The target is the Hfx-Cass5 domain-containing integron cassette protein from Gammaproteobacteria, or possibly one domain of it. Its site combines a short strand and acidic loop near the N-terminus with two loop-and-helix segments further along the chain.

Target sequence: MEIEEISKVEILDNEEMHIVLASGGKPGYQMIYREASEVYWDNERKSFKAPAPRKWSYADWFHHIVKVTHSCSIKLVLVNSTQWVNVPSEVKAGICAK

The starting binder was an antibody Fv: VH: EVQLQQSGPELVKPGASVKMSCKASGYTNTFSFTHWVKQKPGQGLEWIGYIYSGDNLIKYNEKFKGKATLTSDKSSSTAYMELSSLTSEDSAVYYCARRLNMGYWGQGTLVTVSA VL: DIVMTQSPATLSVTPGDRVSLSCRASQSIGNQLHWYRQKSHESPRLLIKYATQLESGIPSRFSGSGSGSDFTLSINSVEPEDVGVYYCQNGNPDLYTFGSGTKLEIK

Structure prediction before any mutation:
């Protein structure tokens, strides 16, 4: 089980949510899309990402990414130093409530 | 290509309520933040609040709590704002805007409160 | 609440001038600052996002600079179509506060 600290959760201008890893990730993370629907690794941003929401909220997408990465032996961890960029407080609360 | 079409102008009496609409077209996603912004004639812009249609999360500028009520219908990609207990201070153009950084704006709805 | 202070209130210029519009936040807002232009009888239009990023379709004569609490919108060479009111905005997602505006006029 690989433990990955989340350095930043950011909603971009294109409405994608990015979960940025403090470590900068590993090359093998590019293959995450083979294991689960619509979860991708952005190597430029060093983040796991979800598409702009269609049927799911941002909190739903966050928890889905955590579940998918966990099934791939990657444990994503929010820490006190995690930055929240362009994330409304109610969205953060929904993410953190789980 | 995203377009926000707002409902037409309203002439109303003091004490009444008005409900206006903002319909998005040219979209690829059903969820978005819709902001509402007030502009009195010859004056600046004042943020009223937003509604996020995904979770129906609503945030109001404290100044507008009790005055404005935000709702949405994600099946029609339409956001609504109702203004209650109207006074002459509520006479303004009301804009809707989409995305967190307000990249898309409607044409505005003129509300005139006249005794 | 974060107060957004713009200066000057009115700026009268000649076409071709280089101009700078100032915006100051009462507290640090990082790079969460957006600039809009509103022409007479039109909706506001986003020009600059996140302090420095030019919005798609906006002419390259517009640029933004600054971070924290002190921000500047620059127009390298003013054109007659640039007449309007320019607003800065605190873009932090829980309270979107606009500045009072700077009116740009052509002499």
């Amino acid at each position: 089980m690989e433990i990955e600290e989340i350095s930043k959760v950011e909603i971009l201008d294109n409405e994608e949510m990015h979960i940025v890893l403090a470590s900068g990730g590993k090359p093998g993370y590019q293959m995450i899309y083979r294991e689960a629907s619509e979860v991708y690794w952005d190597n430029e941003r060093k983040s796991f990402k979800a598409p702009a929401p269609r049927k799911w909220s941002y909190a739903d997408w966050f928890h889905h990414i955590v579940k998918v990465t966990h099934s791939c032996s990657i444990k994503l961890v929010l820490v006190n130093s995690t930055q929240w960029v362009n994330v409304p407080s109610e969205v953060k609360a929904g993410i953190c409530a789980k | 290509e995203v377009q926000l079409q707002q409902s037409g102008p309203e002439l109303v009496k003091p004490g009444a309520s008005v409900k206006m609409s903002c319909k998005a077209s040219g979209y690829t996603n059903t969820f978005s933040f819709t902001h509402w912004v007030k502009q009195k004639p010859g004056q600046g812009l004042e943020w009223i609040g937003y509604i996020y249609s995904g979770d129906n999360l609503i945030k109001y500028n404290e100044k507008f709590k009790g005055k404005a009520t935000l709702t949405s219908d994600k099946s029609s990609s339409t956001a609504y704002m109702e203004l209650s207990s109207l006074t002459s201070e509520d006479s303004a153009v009301y804009y809707c805007a989409r995305r967190l950084n307000m990249g898309y704006w409607g044409q505005g709805t003129l509300v005139t409160v006249s005794a | 609440d974060i107060v957004m202070t713009q200066s000057p209130a009115t700026l009268s210029v000649t076409p071709g001038d280089r101009v700078s519009l100032s915006c100051r936040a009462s507290q640090s807002i990082g790079n969460q600052l957006h600039w809009y232009r509103q022409k007479s009888h039109e909706s506001p239009r986003l020009l600059i996002k996140y302090a420095t990023q030019l919005e798609s379709g906006i002419p390259s004569r517009f640029s933004g600079s600054g971070s924290g609490s002190d921000f500047t919108l620059s127009i390298n060479s003013v054109e007659p179509e640039d007449v309007g009111v320019y607003y800065c905005q605190n873009g932090n997602p829980d309270l979107y506060t606009f500045g009072s505006g700077t009116k740009l006029e052509i002499k």

Residues are numbered sequentially along each chain, not by an antibody convention. All structures and binding effects here were computed, and none should be taken as a laboratory result.

At the start, heavy CDR-H1 and CDR-H2 faced target E15, A52 to Y58 and E90, CDR-H3 reached target I11 and D13, and light CDR-L3 lay along target N86 to S89. Each mutant was compared with its parent sequence, the best design up to that point.

Heavy N101Y was predicted to bind worse than the parent sequence. The CDR-H3 asparagine had hydrogen-bonded to target D13, and with tyrosine the complex could not be modelled reliably. The ring may have been too large for a spot suited to a compact amide.

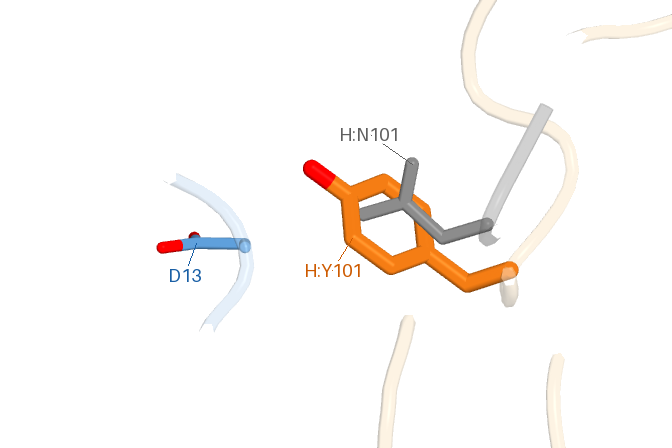
Heavy N101Y beside target D13, with the old side chain in gray, the new one in orange and target residues in blue. Each close-up shows one of several predicted models, with close polar atoms joined by dashes; some don't hold up in repeat predictions, and the text doesn't count them.

Heavy D55S was expected to be a much stronger binder and became the parent sequence. In CDR-H2, a hydrogen bond to target S57 gave way to simple contact. New hydrogen bonds joined heavy Y52 to the target P53 backbone, and heavy R99 and light Y50 to target D13. Removing a negative charge near an acidic site plausibly let the interface settle.

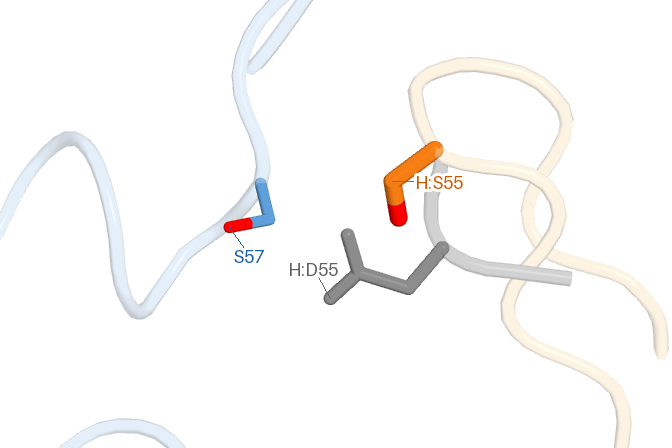
Heavy D55S with target S57.

For light Y50L+D94S, the prediction was far worse binding. Light Y50 in CDR-L2 had hydrogen-bonded to target D13 and N86, and light D94 in CDR-L3 to the backbone and side chain of target S89. The mutant had no dependable placement. Leucine cannot make such bonds and serine has less reach, but the two effects could not be separated.

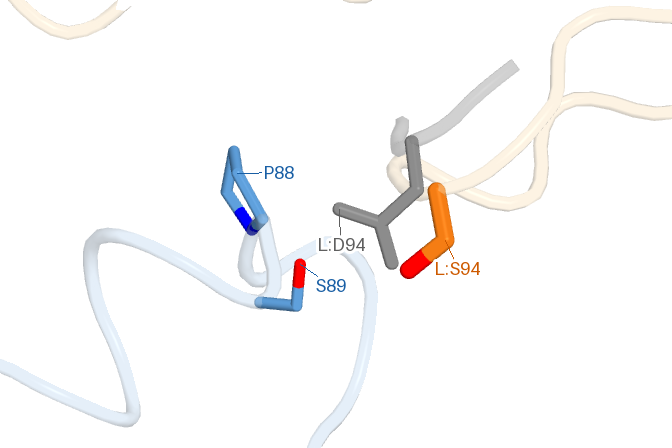
Light D94S with target P88 and S89.

Heavy G54S was predicted to bind about as well as the parent sequence and was not kept. The CDR-H2 glycine had grazed target R54 and K55, while serine found no lasting partner. Elsewhere, light Q32 gained a hydrogen bond to target N86 and heavy R99 lost one to the target D13 backbone, perhaps an even trade.

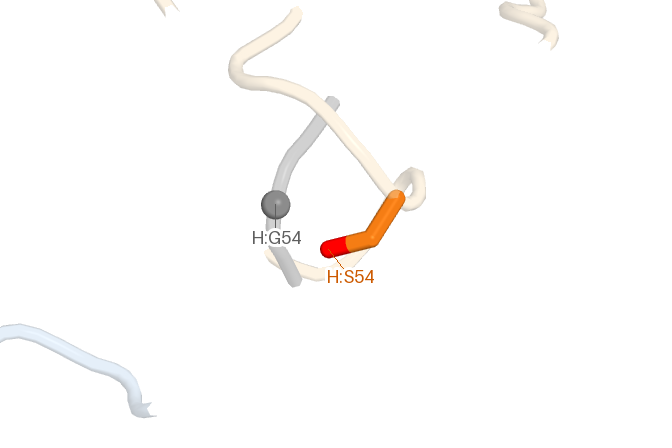
Heavy G54S, with the old binder laid onto the new pose and no target residue near enough to draw.

The heavy L57I mutant was expected to be a much weaker binder. This CDR-H2 leucine had rested against target E90, and its isomer left the binding mode uncertain. Isoleucine branches closer to the backbone, which might have disturbed the loop, though the lone contact hardly explains so large a drop.

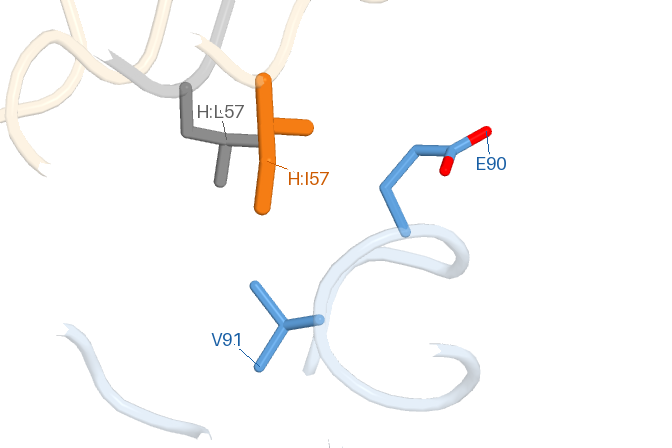
Heavy L57I with target E90 and V91.

With heavy S55D+G103H, the design was predicted to bind worse. The restored aspartate regained its hydrogen bond to target S57, but heavy Y52 lost its bond to the target P53 backbone. Heavy position 103 made no consistent contact as glycine or histidine. The result agreed with the earlier preference for serine at heavy 55, although histidine may also have contributed.

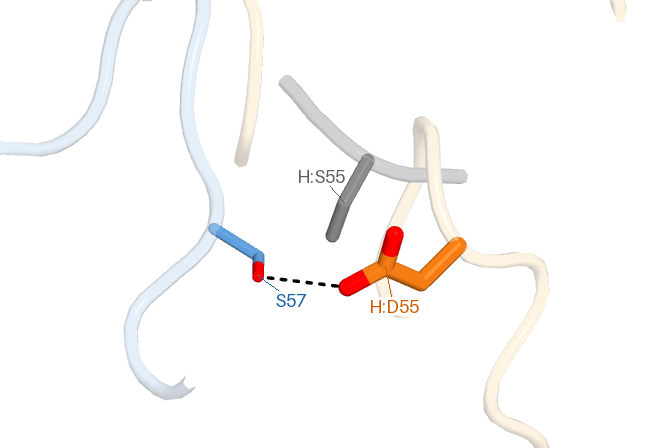
Heavy S55D with target S57.

Light P93V was predicted to bind better and was carried forward. Both proline and valine sat against target N86 and P88, so the differences lay elsewhere. Heavy F31 moved from target R54 to E15, heavy S32 bonded to target E15 through its backbone instead of its side chain, and heavy K74 reached the target R54 backbone. Valine may have freed CDR-L3 while preserving a nonpolar contact.

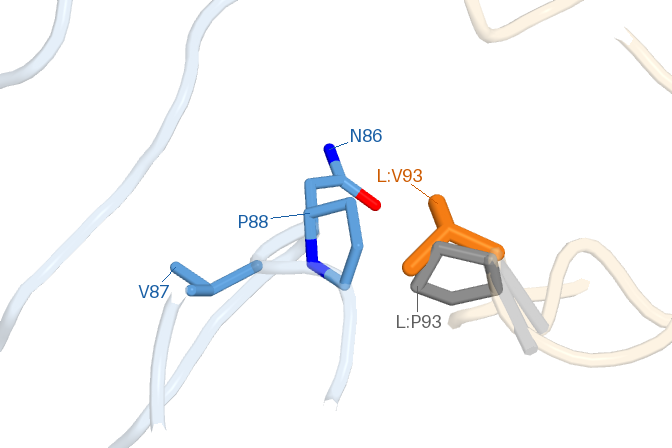
Light P93V with target N86, V87 and P88.

Heavy K59D gave a mutant expected to be a far weaker binder. The CDR-H2 lysine had formed a salt bridge with target E90, and no trustworthy complex emerged after the charge reversal. Aspartate probably replaced that attraction with repulsion.

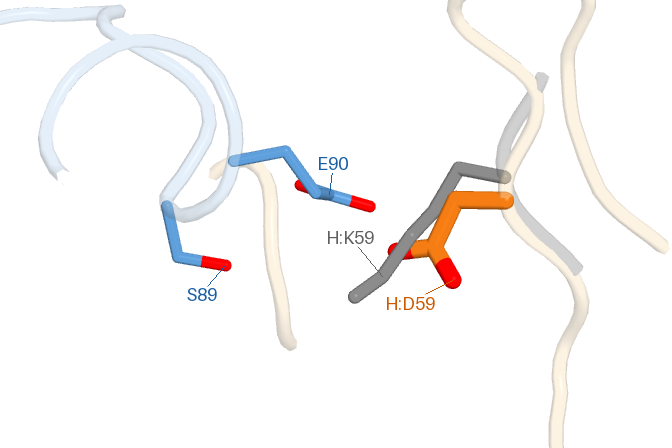
Heavy K59D, laid onto the earlier design's pose, with target S89 and E90.

Heavy F33L left predicted binding essentially unchanged, so the parent sequence stayed. Leucine kept the CDR-H1 backbone hydrogen bond to target E15 but lost the ring's contacts with target E15 and Y58. Heavy S32 and Y52 picked up contacts with target E15, which may have compensated, while other backbone bonds around target P53 and R54 were exchanged.

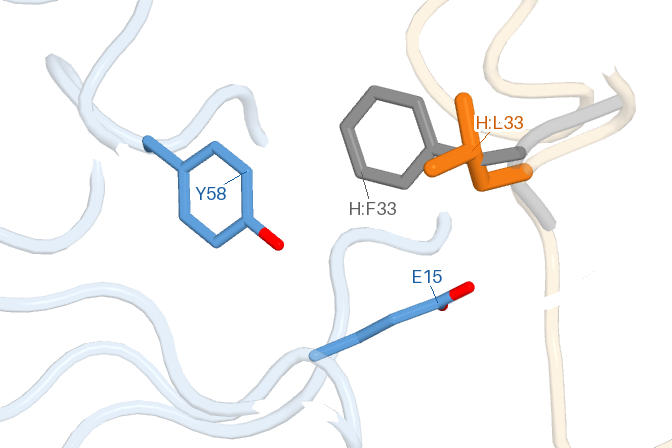
Heavy F33L with target E15 and Y58.

Light Y50R was predicted to bind much worse. Tyrosine had hydrogen-bonded to target D13 and N86 and leaned against the latter, whereas the arginine mutant could not be placed with confidence. A positive charge near target D13 might look attractive, but it apparently could not replace a flat ring tipped with a hydroxyl.

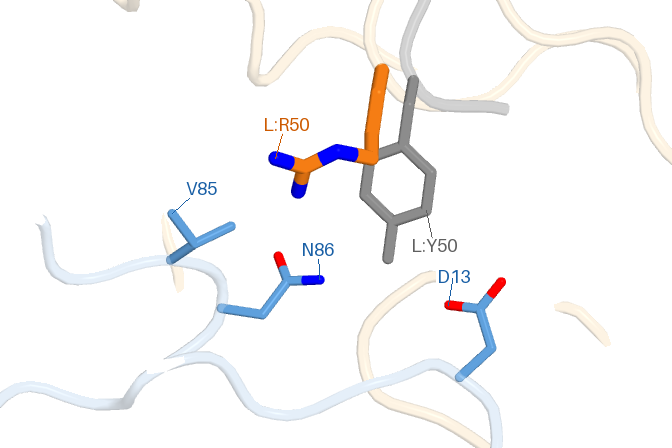
Light Y50R with target D13, V85 and N86.

Heavy Y52M+G54S was expected to be a stronger binder and became the parent sequence. Methionine gave up tyrosine's hydrogen bond to the target P53 backbone and lay against target E15 and Y58. Serine, where glycine had only brushed target R54, now bonded to that P53 backbone. The backbones of heavy S53, S54 and S55 all hydrogen-bonded to target E15, as heavy F33 withdrew from it. Since G54S alone had been neutral in an earlier parent, the slimmer methionine may have let CDR-H2 close around the glutamate, but it was never tested alone.

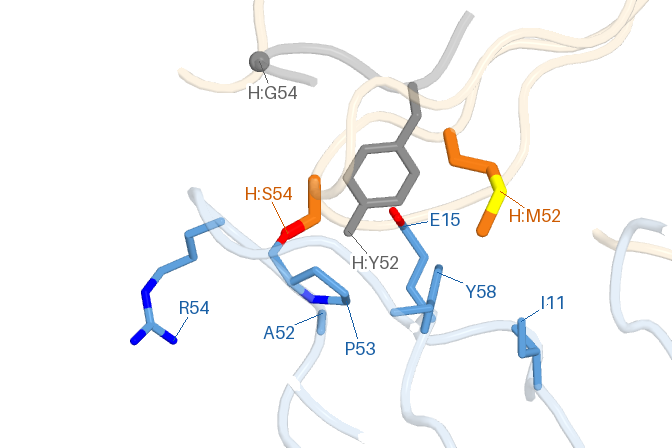
Heavy Y52M+G54S with target I11, E15, A52, P53, R54 and Y58.

For light Y50L+V93G, much worse binding was predicted. Light position 50 made only faint contact before and after, but glycine lost most of valine's contact with target N86, V87 and P88. The binder shifted, and heavy M52 and S53 let go of target E15. Losing the valine's support is a plausible cause, although Y50L had also been part of an earlier unfavorable pair.

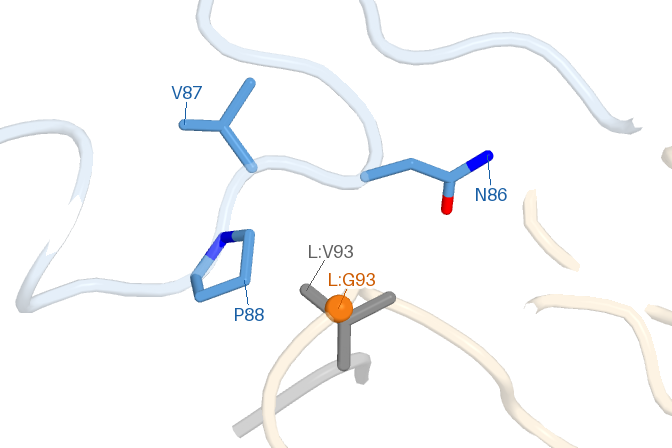
Light V93G with target N86, V87 and P88.

Heavy L100I+light D94G was expected to be a far weaker binder. In CDR-H3, isoleucine stayed against target D13 and N86 but traded target L12 for I11 and lost the backbone hydrogen bond to target D13. Glycine abandoned the aspartate's contacts with target P88 and S89, and CDR-H2 lost bonds to target E15 and P53. Either edit could have been responsible.

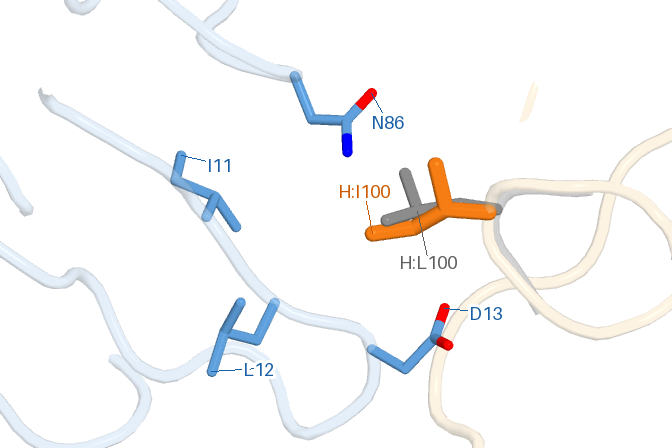
Heavy L100I with target I11, L12, D13 and N86.

The light G91L mutant was predicted to bind much worse. This CDR-L3 glycine had only skimmed target N86, and leucine made no lasting contact. Light Q32 lost its hydrogen bond to target N86, and CDR-H2 lost bonds to target E15 and P53, suggesting that the side chain disturbed the binder's own arrangement.

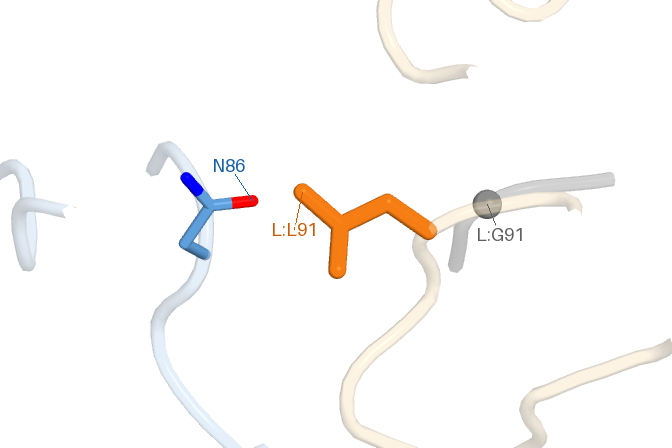
Light G91L with target N86.

Light D94Y was also expected to be a much weaker binder. Aspartate had touched target P88 and hydrogen-bonded to target S89, despite the like charge of nearby target E90. With tyrosine, no reliable binding mode was found. Together with the serine and glycine pairs, this suggested that the carboxylate's hydrogen bonds outweighed the repulsion.

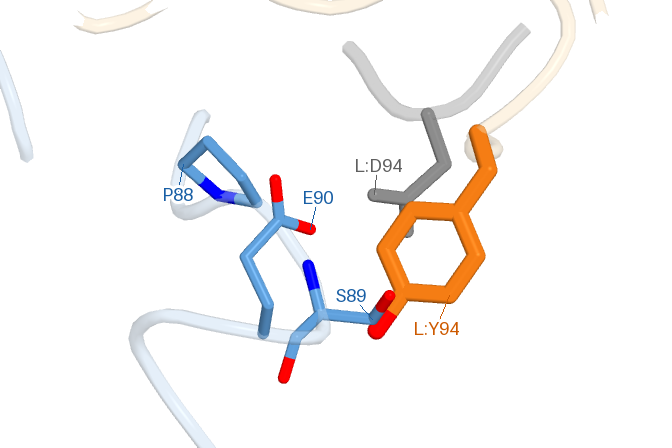
Light D94Y, laid onto the earlier design's pose, with target P88, S89 and E90.

With light G91S, binding was predicted to be far worse. Serine lost glycine's slight contact with target N86, light Q32 again lost its bond there, and heavy L100 left target L12. Because small and large side chains both fared poorly, the position probably required glycine's lack of bulk or its backbone freedom.

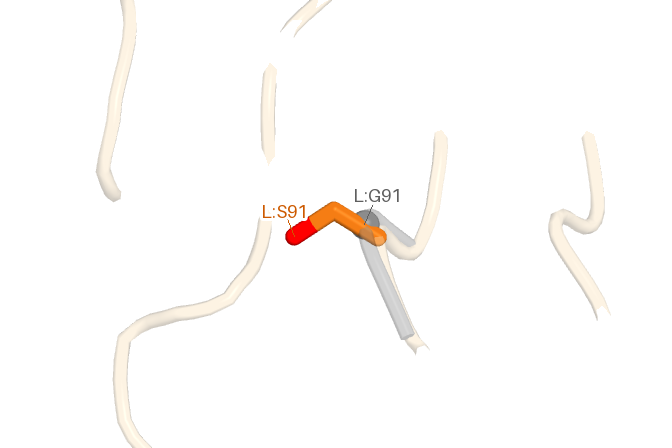
Light G91S, with no target residue near enough to draw.

Heavy S32G+F33W was predicted to bind better and was kept. Glycine retained the CDR-H1 backbone hydrogen bond to target E15. Phenylalanine had touched only target I11, while tryptophan also reached target D13 and hydrogen-bonded to the target L12 backbone. Heavy S55 gained contact with target Y58, and the heavy S53 side chain released target E15. The indole's larger face and NH donor offer a likely explanation, though neither edit was tested separately.

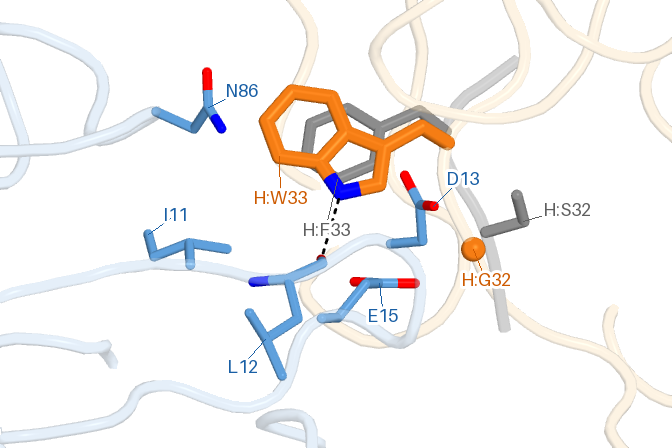
Heavy S32G+F33W with target I11, L12, D13, E15 and N86.

The best design overall carried heavy S32G+F33W+Y52M+G54S+D55S and light P93V. It was expected to be a much stronger binder than the start, and its interface was modelled with confidence.

Final sequence: VH: EVQLQQSGPELVKPGASVKMSCKASGYTNTFGWTHWVKQKPGQGLEWIGYIMSSSNLIKYNEKFKGKATLTSDKSSSTAYMELSSLTSEDSAVYYCARRLNMGYWGQGTLVTVSA VL: DIVMTQSPATLSVTPGDRVSLSCRASQSIGNQLHWYRQKSHESPRLLIKYATQLESGIPSRFSGSGSGSDFTLSINSVEPEDVGVYYCQNGNVDLYTFGSGTKLEIK

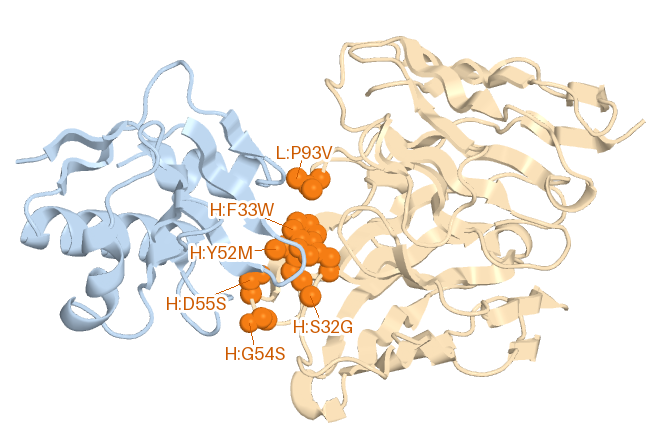
The final complex, with the target in pale blue, the binder in pale orange and side chains that differ from the start as orange spheres.

Across these mutants, the predictions favored surrounding target E15 with backbone hydrogen bonds from small residues, namely heavy G32 and the serines at heavy 53 to 55, with heavy M52 alongside against target Y58. At target I11 to D13, they favored the nonpolar surfaces of heavy W33 and L100, each also making a hydrogen bond. Target N86 to P88 suited the compact nonpolar light V93, target S89 the carboxylate of light D94, and target E90 the positive charge of heavy K59.

The predictions also favored keeping light Y50 and G91 and heavy L57 and N101, even though the contacts did not fully explain their importance. They argued against acidic residues at heavy 55 or 59, bulky rings at heavy 101 or light 94, arginine at light 50, and even a small side chain at light 91. Swapping leucine for isoleucine was not a safe edit at heavy 57, and may not have been at heavy 100.